# A minibinder for a bacterial DUF2795 domain-containing protein

The starting design was a helical minibinder of 94 residues that laid its third and fourth helices against a bacterial DUF2795 domain-containing protein. All structures and binding outcomes here were computed, and none was measured experimentally.

Target sequence: MAQQQRHPAPGPRTPNPVQVQKYLGGIDYPAGKEDIVKRAHAEGADKTVMDALERIPDQEYSSPTAVSKALGQLH

Starting design: PSKEERKELLMRELRKLGDEYYRRLEKEDDEGMRRIKEELAEKIKAIYMEYSDGKVSEEDVAFYARIMLKGMSKASFKSDFEALVGQLAELIDQ

From binder helix 3, Tyr64 rested on target Pro17, Val18 and Gln21, and Asp60 formed a salt bridge with target Lys22. Binder Phe63, Ile67 and Met68 extended the packing toward target Pro64, Thr65 and Ser68. From helix 4, Ser79 and Asp80 made polar contacts with target Lys69, while Leu91 lay against target Val18.

## Trial 1: Gln87→Asp

Binder Gln87, on helix 4, only grazed target Pro17, Ser68 and Lys69. Aspartate was predicted to stabilize the complex, and this design became the running best. Asp87 packed against target Pro17 and hydrogen-bonded to target Ser68, which lost its bond to binder Tyr64. The short carboxylate probably made a well-placed acceptor for the serine hydroxyl.

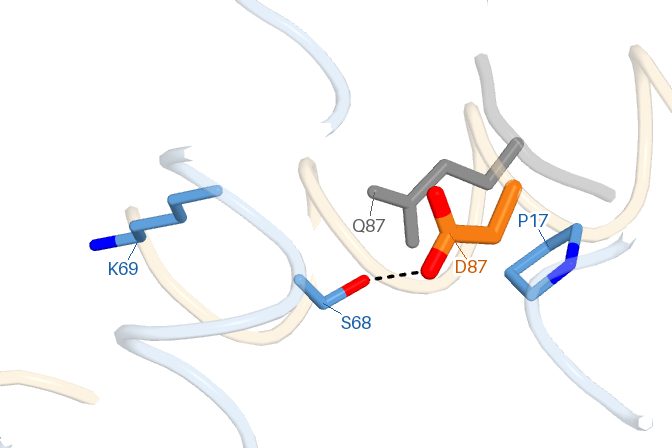
Gln87→Asp, with the old side chain in gray, the new one in orange, and target Pro17, Ser68 and Lys69 in blue. Throughout, dashed lines are the polar contacts of just the one model drawn; the description keeps to bonds found in a majority of the models.

## Trial 2: Glu50→Lys

Binder Glu50, on helix 2, had no lasting contact with the target. Reversing its charge was predicted to be neutral and was not kept. Lysine also stayed clear of the target, which may explain the indifference.

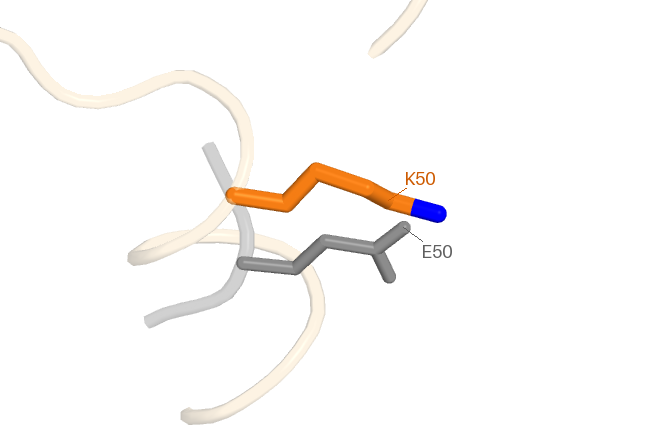
Glu50→Lys, with no target residue close enough to draw.

## Trial 3: Asp60→Trp

Binder Asp60 lay against target Lys22 and paired with its charge. With tryptophan, the modelled interface deteriorated sharply, and the change was dropped. The binder could no longer be placed reliably, possibly because a bulky, uncharged ring had replaced the lysine's salt-bridge partner.

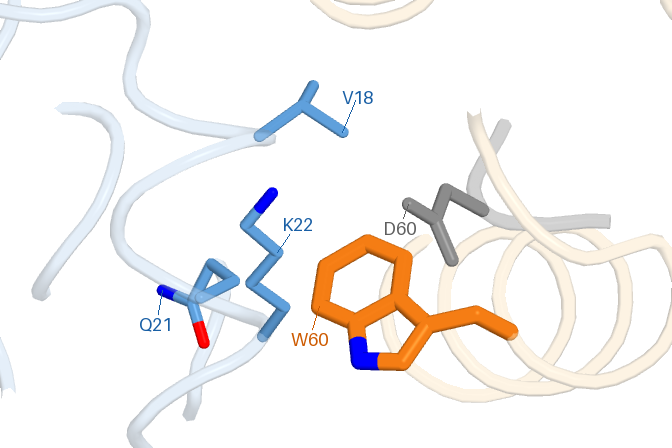
Asp60→Trp beside target Val18, Gln21 and Lys22.

## Trial 4: Tyr64→Ile + Gln94→Thr

Binder Tyr64 covered target Pro17, Val18 and Gln21, while the binder's terminal Gln94 brushed target Thr14. The pair was computed to be strongly unfavorable and was discarded. No dependable binding arrangement emerged. Losing the broad aromatic ring seemed the likelier cause, but neither change was tested alone.

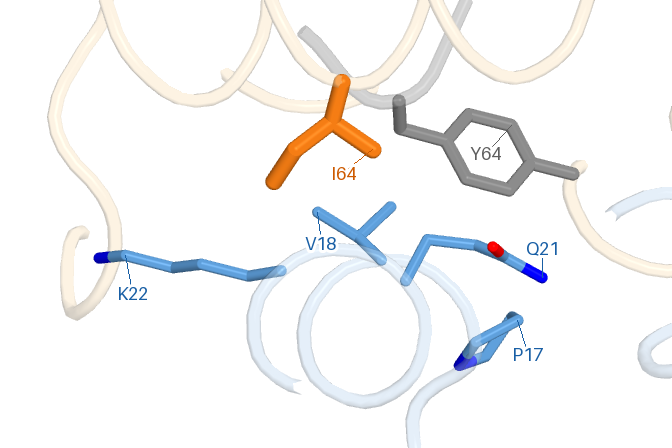
Tyr64→Ile, overlaid on the earlier pose, with target Pro17, Val18, Gln21 and Lys22.

## Trial 5: Tyr64→Ala + Asp80→Glu

The same tyrosine was changed along with binder Asp80, which touched target Thr65 and formed a salt bridge with target Lys69. Predicted affinity was lower, so neither change was kept. The binder shifted, with Ala64 reaching only target Val18 and Glu80 keeping target Thr65 but not the salt bridge. Either loss could have contributed.

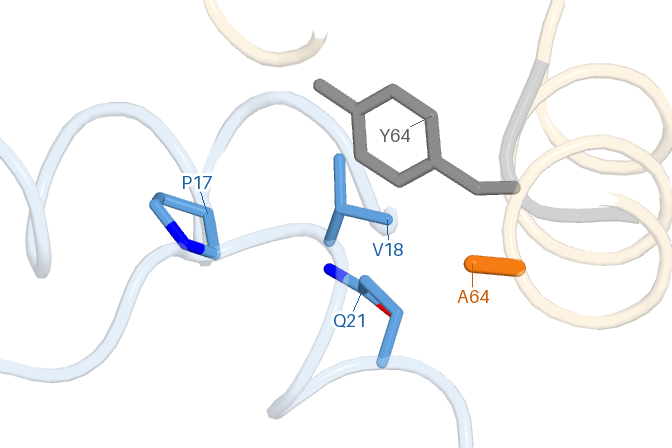
Tyr64→Ala beside target Pro17, Val18 and Gln21.

## Trial 6: Ala83→Val

Binder Ala83, on helix 4, sat against target Lys69. The modelled interface improved with valine, which was carried forward. Val83 packed against target Thr65 and Ser68. Its branched side chain probably filled the space along that helix better, outweighing hydrogen bonds lost by binder Met68 and Ser79.

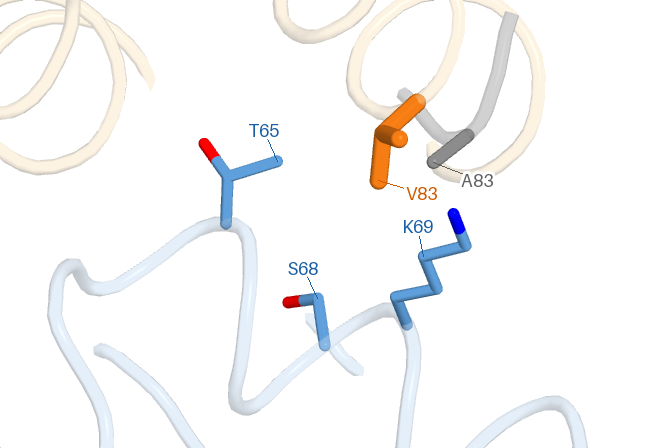
Ala83→Val beside target Thr65, Ser68 and Lys69.

## Trial 7: Asp87→Leu

Binder Asp87 touched target Pro17 and hydrogen-bonded to target Ser68. Leucine was predicted to destabilize the complex greatly and was rejected. It lay against the serine but lost the proline contact. Although similar to aspartate in shape, it presumably left the hydroxyl without a polar partner.

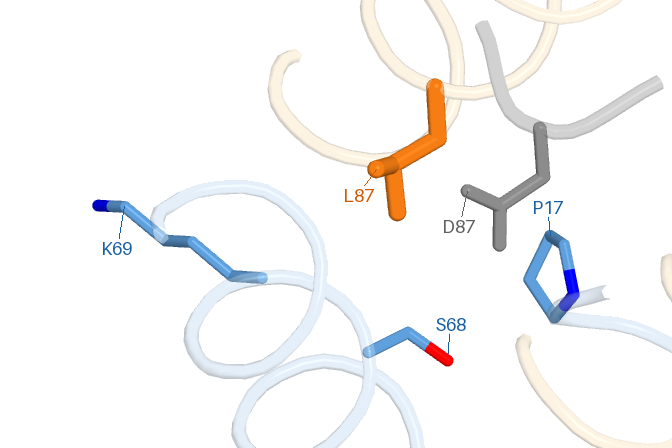
Asp87→Leu beside target Pro17, Ser68 and Lys69.

## Trial 8: Leu9→Met

Binder Leu9 lay on helix 1, outside the interface. Methionine left predicted affinity about the same and was not adopted. It did not engage the target either, and exchanging similar hydrophobic residues probably disturbed little.

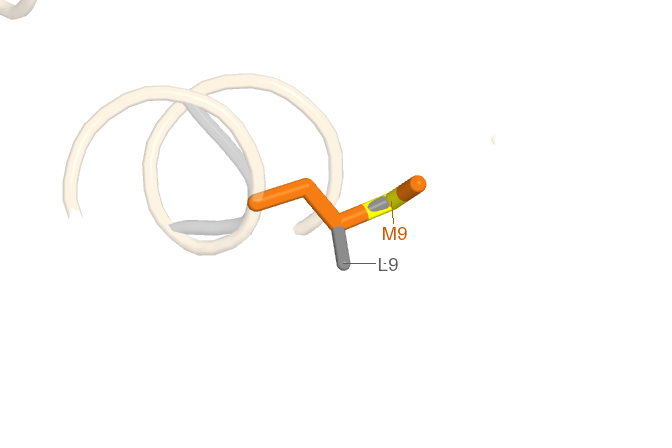
Leu9→Met, with the old binder overlaid on the new pose and no target residue in range.

## Trial 9: Tyr64→Arg

Binder Tyr64, still on target Pro17, Val18 and Gln21, was now changed alone. Arginine was predicted to be highly deleterious, so tyrosine stayed. The variant had no trustworthy pose. A flexible, charged side chain was probably a poor substitute for a flat ring on this largely nonpolar patch.

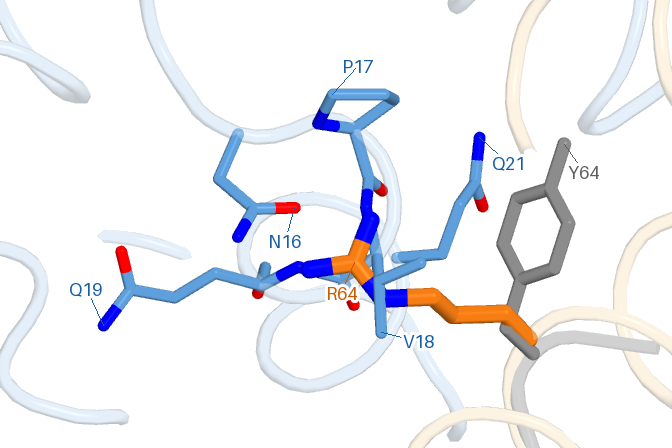
Tyr64→Arg, overlaid on the earlier pose, with target Asn16, Pro17, Val18, Gln19 and Gln21.

## Trial 10: Asp87→Asn

Binder Asp87, the partner of target Pro17 and Ser68, was replaced by its amide. This was computed to be unfavorable and was not kept. Asn87 retained the proline contact but lost the hydrogen bond, suggesting that the carboxylate mattered beyond its size.

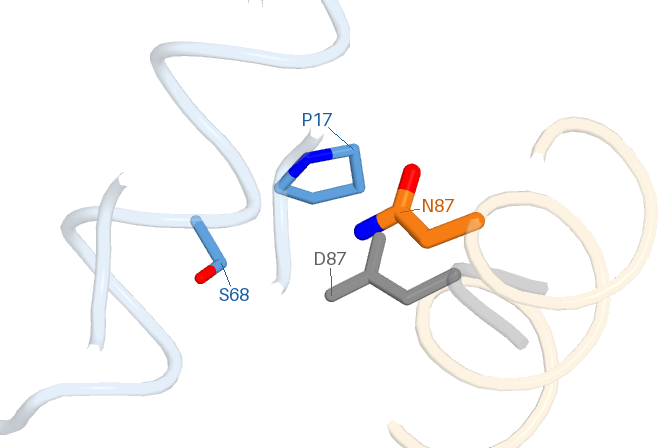
Asp87→Asn beside target Pro17 and Ser68.

## Trial 11: Leu88→Trp

Binder Leu88, on helix 4, made only glancing contact with target Val18. Predicted affinity was lower with tryptophan, and leucine remained. Trp88 found no stable target contact, and binder Asp60 lost its packing against target Lys22. The large ring may have disturbed the binder's own helix packing.

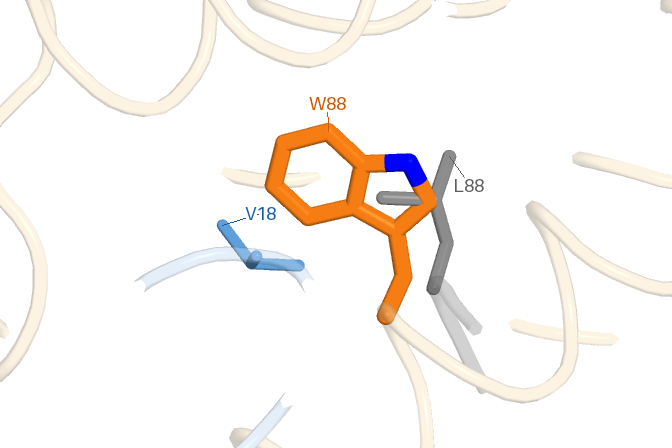
Leu88→Trp near target Val18.

## Trial 12: Val56→Met + Asp87→Thr

Val56, in a binder loop, skimmed target Asn16 and Val18, while binder Asp87 held target Pro17 and Ser68. The modelled interface deteriorated, leaving the running best unchanged. Met56 packed against target Val18, and Thr87 kept the proline contact without bonding to the serine. That loss echoed the asparagine result, although the methionine's share could not be separated.

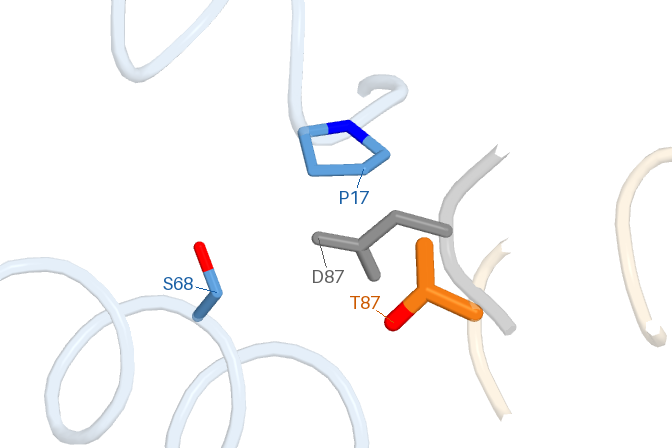
Asp87→Thr beside target Pro17 and Ser68.

## Trial 13: Glu90→Ser

Binder Glu90, on helix 4, had no persistent target contact. Serine was predicted to be beneficial and joined the running best. It lightly touched target Pro17, and binder Val56 settled against target Val18. A smaller, uncharged residue may have eased the approach, though these contacts explained little.

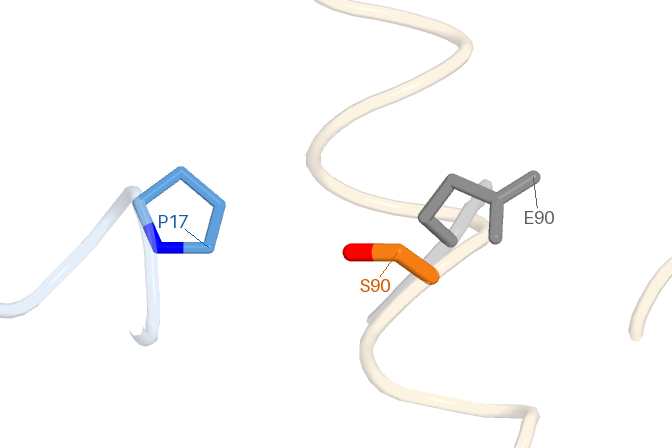
Glu90→Ser near target Pro17.

## Trial 14: Lys16→Glu

Binder Lys16, on helix 1, did not engage the target. The charge reversal was computed to be neutral and was left out. Glutamate also found no target partner, probably lying too far away to matter.

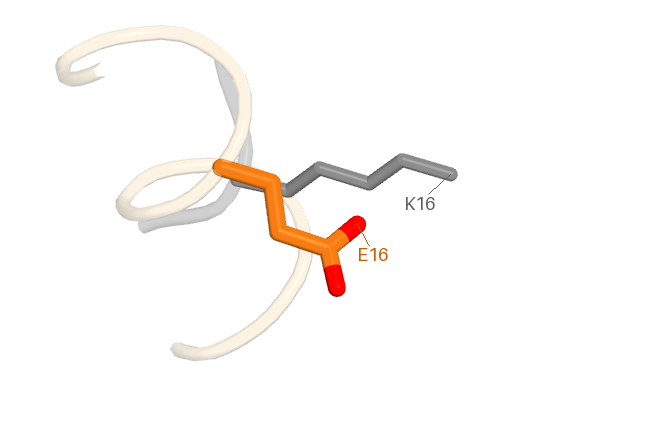
Lys16→Glu, with no target residue near enough to show.

## Trial 15: Ser52→Gly + Ile92→Phe

Neither binder Ser52, in a loop, nor Ile92, on helix 4, was in regular contact with the target. Together the changes were predicted to stabilize the complex, and both were kept. The new residues also stayed off the target, but target Asn16 gained a backbone hydrogen bond with binder Asp87 and a hydrogen bond with binder Ser90. Binder Ile67 replaced Phe63 against target Gly25, and binder Val83 lost target Ser68. The pair may have adjusted how the helices sat, but neither change could be credited alone.

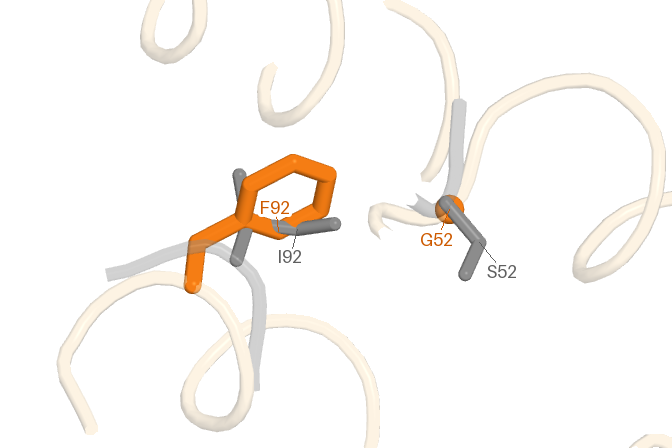
Ser52→Gly + Ile92→Phe, with no target residue within drawing distance.

## Trial 16: Val83→Ser + Asp87→Leu

Binder Val83 now rested on target Thr65 and Lys69, and binder Asp87 engaged target Asn16, Pro17 and Ser68. Predicted affinity was far lower with the pair, which was discarded. No reliable pose was found. Leucine alone had already been very unfavorable, so the serine's contribution remained unclear.

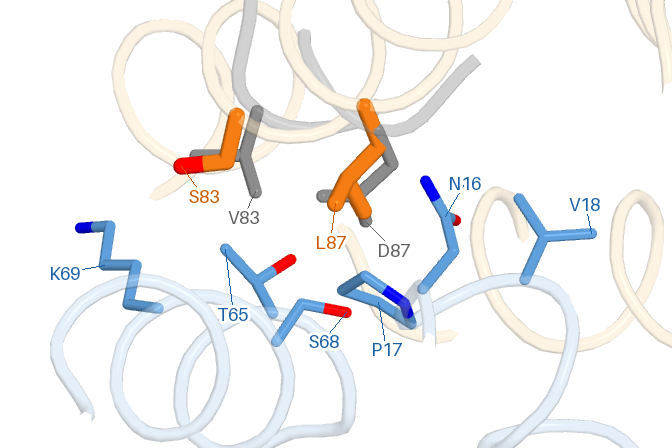
Val83→Ser + Asp87→Leu, overlaid on the earlier pose, with target Asn16, Pro17, Val18, Thr65, Ser68 and Lys69.

## Trial 17: Asp87→Asn

Asparagine was tried again, now that binder Asp87 bonded with target Asn16 as well as Ser68. It was predicted to be strongly deleterious and was not adopted. Asn87 kept target Pro17 and the serine bond, but both it and binder Ser90 lost their bonds to target Asn16. Bonding to the serine was apparently insufficient, and the carboxylate may have supported the wider polar network.

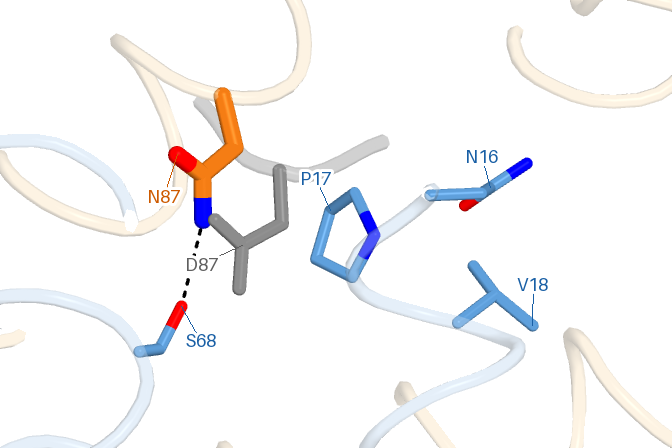
Asp87→Asn beside target Asn16, Pro17, Val18 and Ser68.

## The final design: Ser52→Gly + Ala83→Val + Gln87→Asp + Glu90→Ser + Ile92→Phe

The design from trial 15 was the best overall. It was computed to be far more favorable than the start, with a confidently modelled interface.

Final design: PSKEERKELLMRELRKLGDEYYRRLEKEDDEGMRRIKEELAEKIKAIYMEYGDGKVSEEDVAFYARIMLKGMSKASFKSDFEVLVGDLASLFDQ

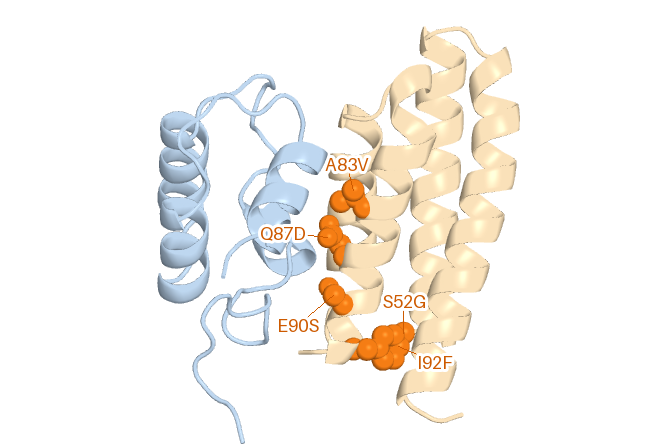
The final complex, with the target in pale blue, the binder in pale orange, and side chains that differ from the start as orange spheres.

## What the predictions favored

The predictions favored aspartate at binder position 87, facing target Asn16, Pro17 and Ser68, and tyrosine's aromatic ring at 64, covering target Pro17, Val18 and Gln21. They also favored an acidic residue at binder position 60 opposite target Lys22, a compact hydrophobic one at 83 against target Thr65, and a small polar one at 90 near target Asn16. Binder Val56, Phe63, Ile67, Met68 and Leu91 supplied the surrounding nonpolar packing, while Gly52 and Phe92, tested only together, seemed to act indirectly.

The predictions argued against giving up the carboxylate at binder position 87, even for an amide, replacing the ring at 64, or placing tryptophan at 60 or 88. The changes tried on binder helices 1 and 2 made little predicted difference.